# Nanobody swaps against a Capnocytophaga DUF2141 protein

The target is a DUF2141 domain-containing protein from Capnocytophaga, possibly just one domain of it. The binder, a 119-residue nanobody, covers a site made of several strands and their neighbouring loops.

Target sequence: MTSSVIYSRLNVKMKSGDTAFSEDISLEKGTCVGVVFIPFKKQEPEFAVDIEIRLPQGGVLLNPTDYRDYTHKGGGFFNGMKQVNFPTNNNRFFISVNSENQLVNDFNGQLIFAIKREEE

Starting binder: QVQLQESGGGLVQAGGSLRLSCAASGFTDDFYNAGWYRQAPGKEREFVAWILSYGRTNYADSVKGRFTISRDNAKNTVYLQMNSLKPEDTAVYYCARDEPRSGRNYRYWGQGTQVTVSS

This is the structural model for those sequences.
């Protein structure tokens, strides 16, 4: 039996003045078991900057919550990730980042997905 | 191309109400953020209200409790209900829309609609 975890990543790039970012990512067949957002610089906006994960057909997979729901919580890389549990099915997933107000500074970071691959 | 058309501006007495509309054409995706800015003569354009694709709203302090932003995705239209209007609310009101795609954000602006509040 071989069960492995792989990591997929997506760079989030939002410029000063933006309120929105959207990009898709293909996730390898398996189960997504963790998601984390790693800001490239310390960020302290005084308003929400929400991350939402949507299905290709328009359904919401993870409801929008502030990026701090996705920040690393310590205790080892995987254990500090936001714990999730959804099948990937080789789907493309849509990532939306929405700022409640216009960003004063650039908001850049990396969204990382932990995937347990299916075993044949 | 996305085009934004404001309507509903006009002259109103202090204490009155107006409802602005911002209709968009040339786009069908519901994943956009939108809102209103205003510009009085001799002043810089200032933020008024904003609504996210999933309905969360934000307002400038000067309009909180008096103005309400809403959206109707079926009509691709964003509304600004303006109550208890004051002479200080006199300005050209601009609709704005953020449409993110392919890792970029695109900001669109309407041409503006005049709101004049008389004493």
């Amino acid at each position: 039996m071989t069960s492995s975890v792989i990591y997929s990543r997506l760079n989030v790039k939002m410029k000063s003045g933006d309120t929105a970012f959207s990009e898709d990512i293909s996730l390898e067949k398996g189960t997504c078991v963790g998601v984390v957002f790693i800001p490239f610089k310390k960020q302290e906006p005084e308003f929400a900057v929400d991350i939402e994960i949507r299905l290709p057909q328009g359904g919401v997979l993870l409801n929008p919550t502030d990026y701090r729901d996705y920040t690393h919580k310590g205790g080892g890389f995987f254990n500090g990730m936001k714990q999730v549990n959804f099948p990937t099915n080789n789907n493309r997933f849509f990532i939306s980042v929405n700022s409640e107000n216009q960003l004063v500074n650039d908001f850049n970071g990396q969204l990382i997905f932990a995937i347990k691959r299916e075993e044949e | 191309q996305v085009q934004l058309q404001e309507s509903g501006g006009g002259l109103v007495q202090a204490g009155g109400s107006l409802r602005l509309s911002c209709a968009a054409s040339g786009f069908t995706d519901d994943f956009y953020n939108a809102g209103w800015y205003r510009q009085a003569p001799g002043k810089e354009r200032e933020f008024v209200a904003w609504i996210l694709s999933y309905g969360r709203t934000n307002y400038a302090d000067s309009v909180k409790g008096r103005f309400t932003i809403s959206r109707d995705n079926a009509k691709n239209t964003v509304y600004l209900q303006m109550n208890s209007l004051k002479p200080e609310d006199t300005a050209v009101y601009y609709c704005a829309r953020d449409e993110p795609r392919s890792g970029r954000n695109y900001r669109y602006w309407g041409q503006g609609t005049q709101v004049t509040v008389s004493s």

The site includes the target's G17–D24 stretch, a charged patch around D50, E52 and R54, and the run from F94 to Q102. Numbering is sequential along each chain and follows no antibody scheme. All structures and binding outcomes here are predictions, with no experimental measurements behind them.

Each variant is built on and compared with the baseline, the best design so far, initially the starting binder.

## Y54V

Binder Y54, in CDR2, hydrogen-bonds to target D50 and rests against D50, P64 and N98. Y54V brings a large predicted loss in affinity. No reliable complex emerges, perhaps because valine offers neither the ring's reach nor a polar group.

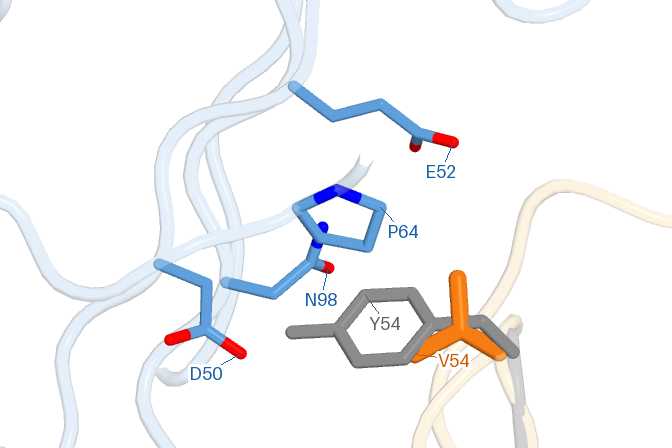
Y54V overlaid on the baseline pose, with the old side chain gray, the new one orange, and target D50, P64 and N98 blue. Dashes in these pictures mark polar contacts in a single prediction; the description keeps to bonds found in a majority of the models.

## N33R

In CDR1, binder N33 hydrogen-bonds to target N98 and the backbone of T19. N33R is predicted to be strongly affinity-lowering. The binder has no dependable placement, and arginine may be too long to bridge these partners.

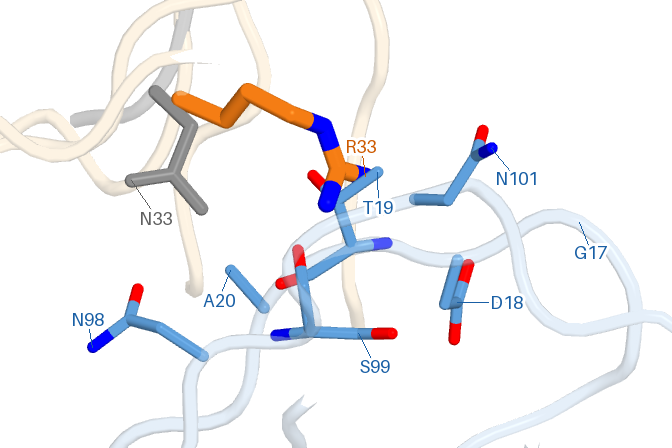
N33R overlaid on the baseline pose, near target T19 and N98.

## L52V

Binder L52, in CDR2, lies against target N98. With L52V, the binder is expected to bind far less avidly. Its pose is unresolved; the shorter, beta-branched valine may leave a gap.

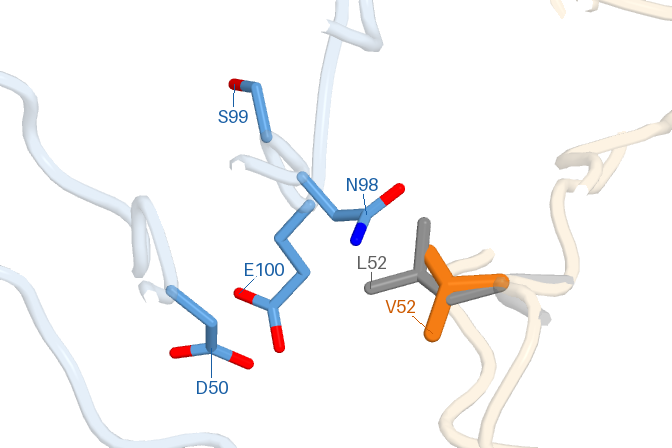
L52V overlaid on the baseline pose, near target N98 and E100.

## P100Y

Binder P100, in CDR3, sits against target A20, F21 and S22. With P100Y introduced, computed affinity falls sharply. No convincing arrangement remains, suggesting that proline's compactness or rigidity suits this strand.

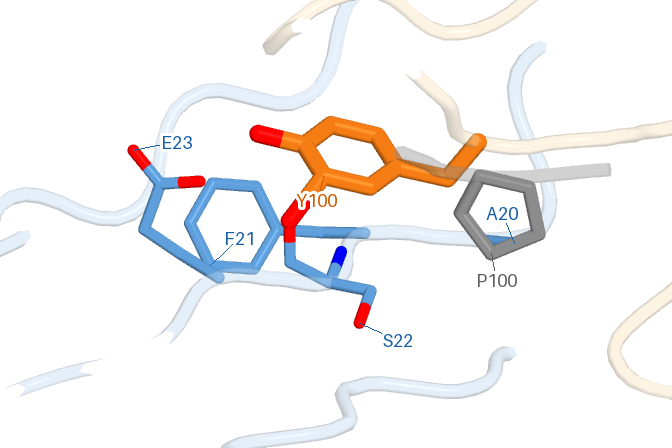
P100Y beside target A20, F21 and S22.

## L52H

This swap puts histidine at binder L52, against target N98. Given L52H, the variant is expected to fall far short of the baseline. Its docking is uncertain. Taken with valine, this suggests a preference for leucine's shape and nonpolar bulk.

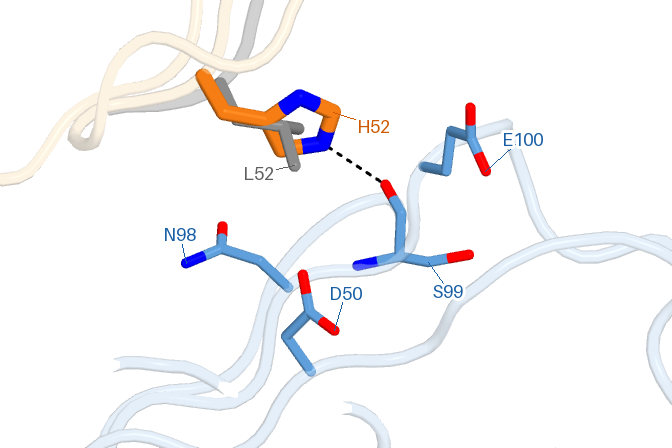
L52H beside target D50, N98 and E100.

## S53Y

Binder S53, in CDR2, has no consistent contact with the target. In a word, the prediction for S53Y is better. Tyrosine hydrogen-bonds to target E52 and S96 and leans on E52, probably helping by reaching polar partners that serine cannot. This variant becomes the baseline.

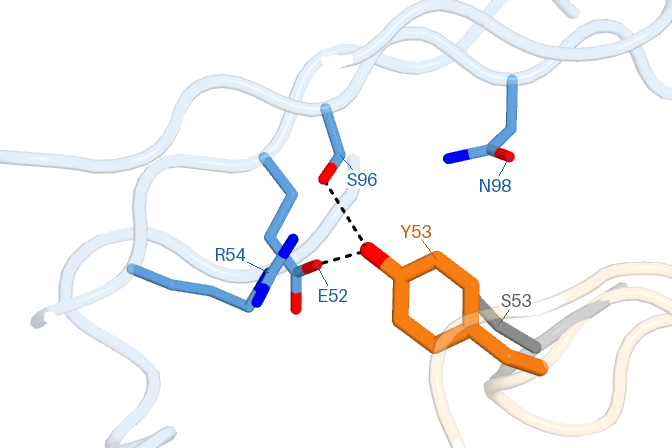
S53Y beside target E52 and S96.

## Y53P+N58P

Both swaps put proline in CDR2, where binder Y53 bonds to target E52 and S96 and binder N58 grazes target E100 and N101. The pair gives a large computed loss in affinity, with no trustworthy pose. Proline may distort the backbone, though either swap could be responsible.

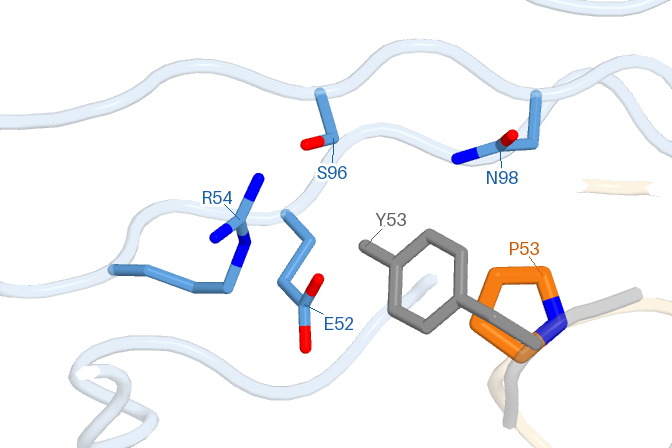
Y53P overlaid on the baseline pose, near target E52 and S96.

## R107S

Binder R107, in CDR3, only brushes target G17, T19 and Q102. R107S is modelled as strongly affinity-lowering, and no clear binding mode appears. Such faint contacts hardly explain the drop, although arginine's aliphatic stem may fill space that serine leaves empty.

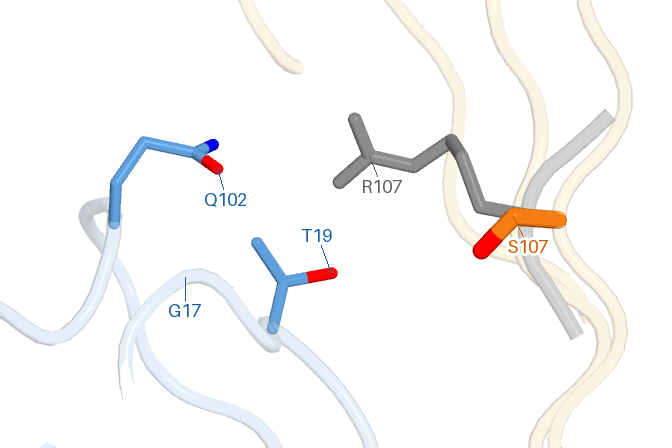
R107S overlaid on the baseline pose, near target G17, T19 and Q102.

## Y54D+G103R

Binder Y54 bonds to target D50, while G103 in CDR3 shares a backbone hydrogen bond with target S22. With Y54D+G103R, the binder is predicted to bind much less avidly, and it cannot be placed reliably. Aspartate may repel target D50 and arginine may strain the loop, but their effects are not separated.

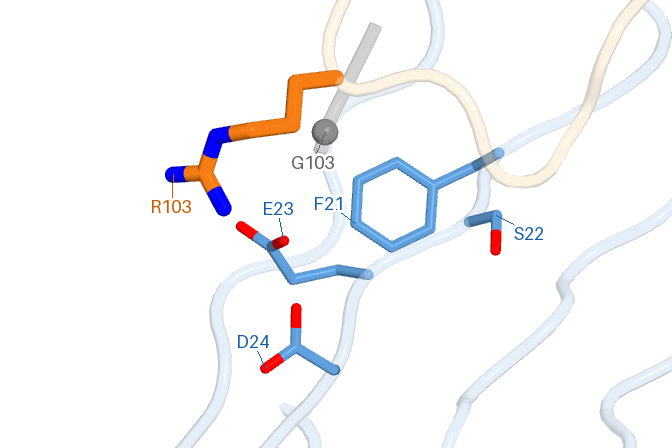
G103R overlaid on the baseline pose, near target S22 and E23.

## R107L

Leucine replaces binder R107, which skims target G17, T19 and Q102. With R107L introduced, predicted affinity rises. Leucine settles against target T19 and Q102, whose methyl and methylene groups plausibly suit a nonpolar neighbour.

Other contacts shift too. Binder Y37 moves its hydrogen bond from target Q102 to N101, and binder W50 moves its own from target T19 to the S99 backbone. Binder F47 meets target N101, while binder R56 stops packing against target E100. The baseline is now S53Y+R107L.

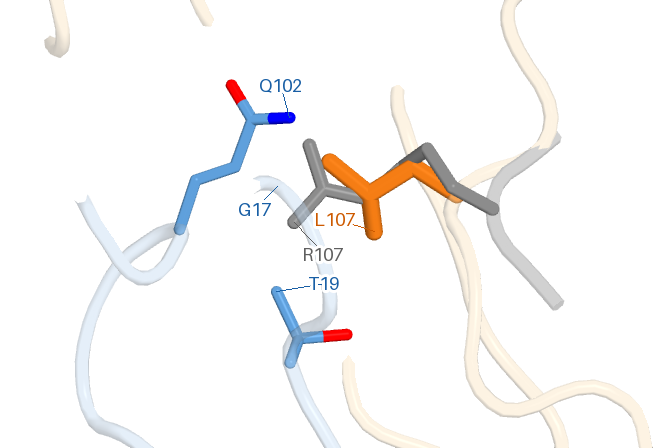
R107L near target T19 and Q102, with the old binder overlaid on the new pose.

## N105F+L107R

In CDR3, binder N105 pairs its backbone with target T19 and touches A20, while binder L107 covers target T19 and Q102. Given N105F+L107R, the variant is expected to trail the baseline by a wide margin. No firm pose results. Undoing the leucine swap probably contributes, and phenylalanine may add crowding.

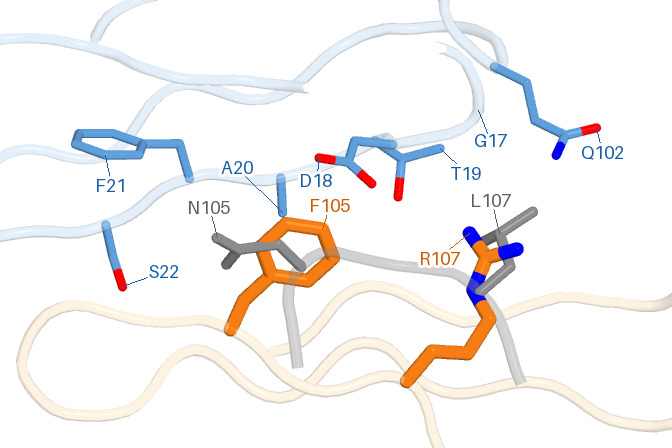
N105F+L107R beside target T19, A20 and Q102.

## Y53D+R101E

Binder Y53 now bonds to target E52 and touches N98; binder R101, in CDR3, lies on target F94. In short, Y53D+R101E is predicted to be far worse. Binder D53 finds no steady partner, while E101 keeps the F94 contact and forms a salt bridge with target R54. The bridge apparently cannot offset the cost, which cannot be assigned to either swap alone.

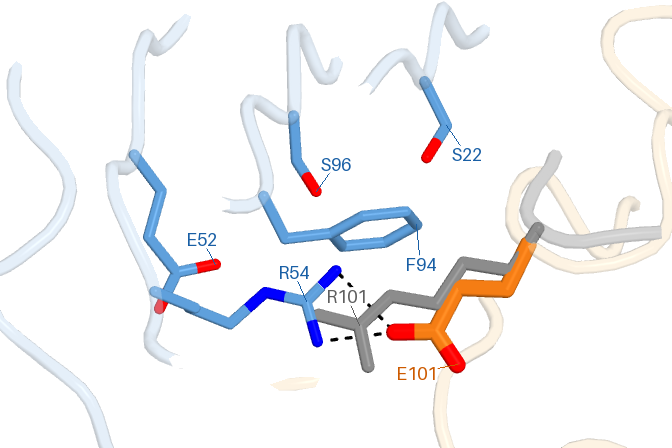
R101E beside target R54 and F94.

## R101D

Here only binder R101, against target F94, changes. R101D brings a predicted loss in affinity. Aspartate keeps that contact and forms a salt bridge with target R54, but binder P100 loses target A20 and F21, and binder N105 loses its backbone bond to target T19. An acid here may draw CDR3 away from that stretch.

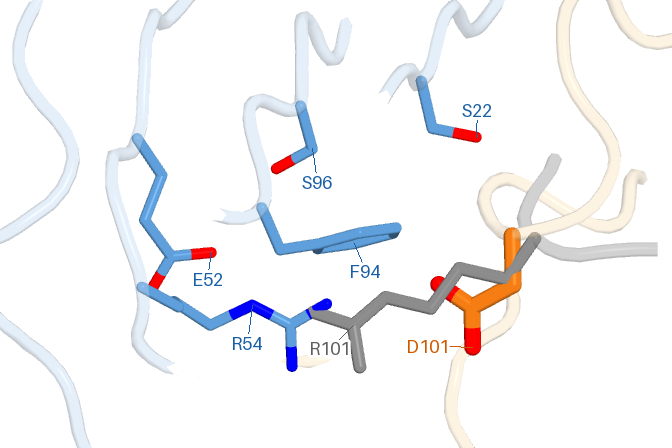
R101D beside target R54 and F94.

## Y54S

Binder Y54 still bonds to target D50 and contacts P64 and N98. Y54S is computed to be affinity-lowering. Serine only grazes target P64, so lost ring packing and the missing hydrogen bond are likely causes. New contacts may cushion the loss: binder F31, P100 and N105 meet target S96, S22 and D18, respectively.

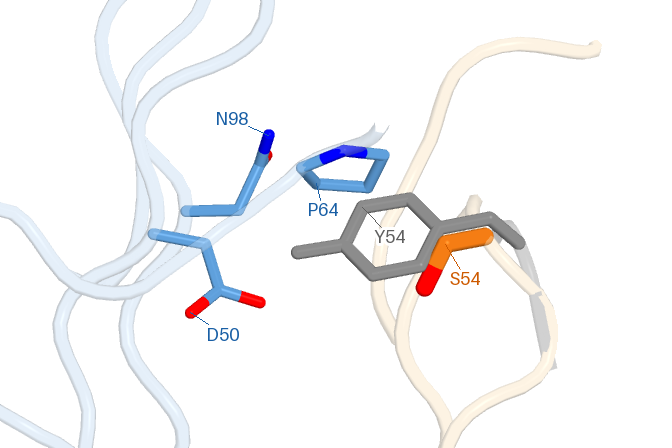
Y54S beside target D50, P64 and N98.

## N105Y

Binder N105 lies against target A20, its backbone bonded to target T19. With N105Y, the binder is expected to bind far less avidly. The complex is poorly defined; as with phenylalanine, a ring may not fit where the backbones come so close.

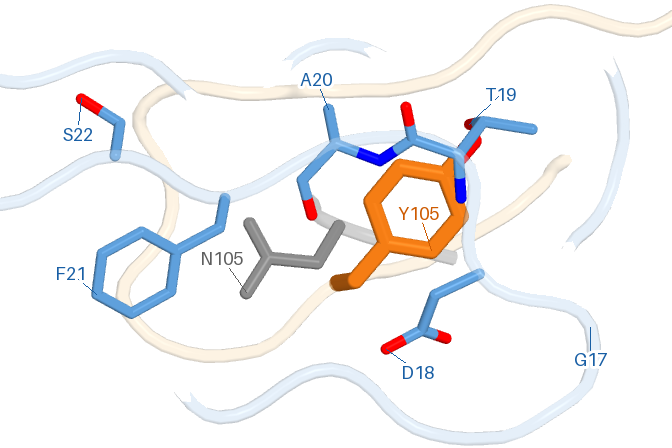
N105Y overlaid on the baseline pose, near target D18, T19 and A20.

## Y53D+Y106H

Binder Y53 engages target E52 and N98, while Y106 in CDR3 scarcely reaches target D18. With Y53D+Y106H introduced, modelled affinity rises. Binder D53 forms a salt bridge with target R54, and binder H106 lightly touches target G17 and D18. Binder F31, in CDR1, gains packing against target F94, S96 and N98.

Charge pairing and closer CDR1 packing may explain the gain, but neither swap is isolated. D53 has no such bridge alongside R101E, so its role seems to depend on context. Both swaps enter the baseline.

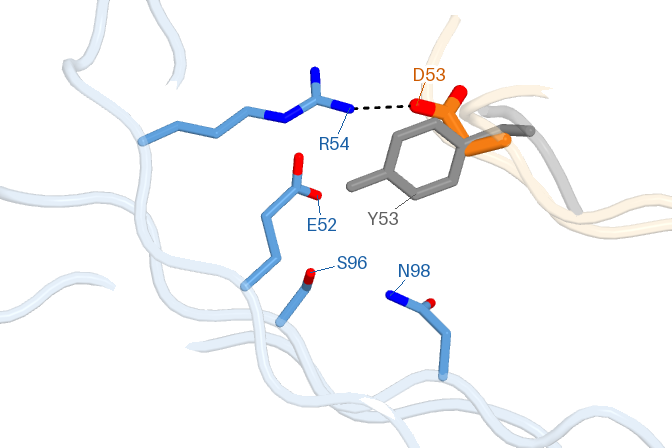
Y53D beside target E52 and R54.

## F31Y+Y54G

Binder F31 rests on target R54, F94, S96 and N98, and binder Y54 spans target D50, E52, P64 and N98. Given F31Y+Y54G, the variant is expected to fall far below the baseline.

Binder Y31 hydrogen-bonds to target E52, S96 and N98, but G54 makes no lasting contact. Binder P100 also loses target F21 and S22, and binder R101 loses target F94. The other swaps at binder position 54 make the missing ring a likely cause, though F31Y is untested alone.

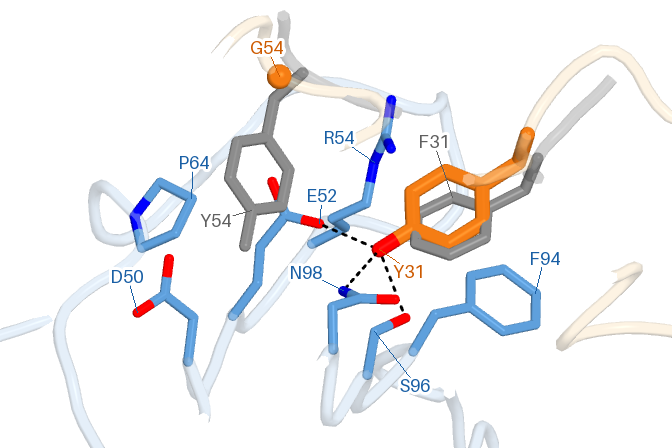
F31Y+Y54G beside target D50, E52, S96 and N98.

## L107R

This swap restores arginine where binder L107 meets target T19 and Q102. In brief, the prediction for L107R is far worse. No credible pose is found, which supports a preference for nonpolar packing here.

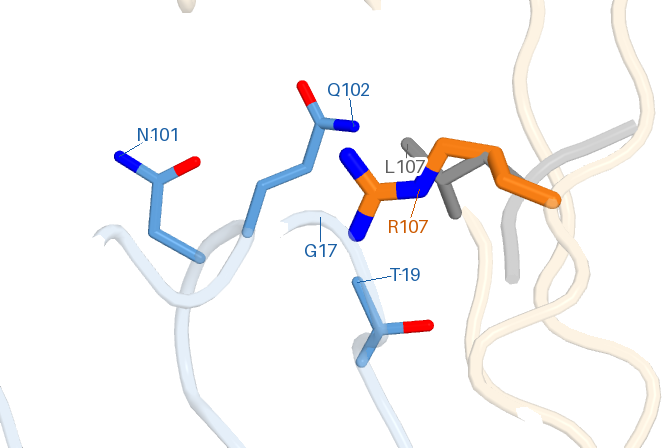
L107R overlaid on the baseline pose, near target T19 and Q102.

## S53D+Y106H+R107L

The best design overall carries these swaps relative to the start. It is predicted to bind far better than the starting binder, with a confidently modelled interface.

Final binder: QVQLQESGGGLVQAGGSLRLSCAASGFTDDFYNAGWYRQAPGKEREFVAWILDYGRTNYADSVKGRFTISRDNAKNTVYLQMNSLKPEDTAVYYCARDEPRSGRNHLYWGQGTQVTVSS

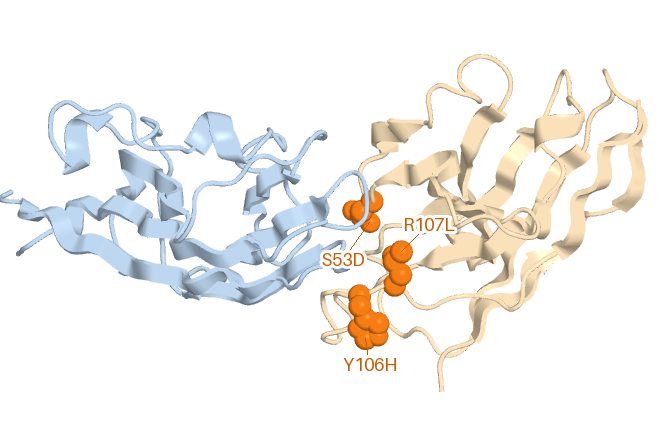
The whole final complex, with the target pale blue, the binder pale orange and the side chains changed from the start as orange spheres.

Against this target, the predictions favor an aromatic ring with a hydrogen-bonding tip at binder position 54, reaching target D50 and P64. They favor leucine at binder 52, and again at 107 against target T19 and Q102. Along target T19–S22, they favor the binder's compact N33, P100 and N105.

The modelled interface also draws on binder F31 for packing and on salt bridges from binder D53 to target R54, binder R56 to target D50 and E100, and binder R101 to target D24. D53 is supported only in combination with H106.

The predictions argue against shrinking binder Y54, adding bulk at binder 33, 100 or 105, putting serine or arginine at 107, and placing prolines at both 53 and 58. They also disfavor an acid at binder 101, even though it gains a salt bridge.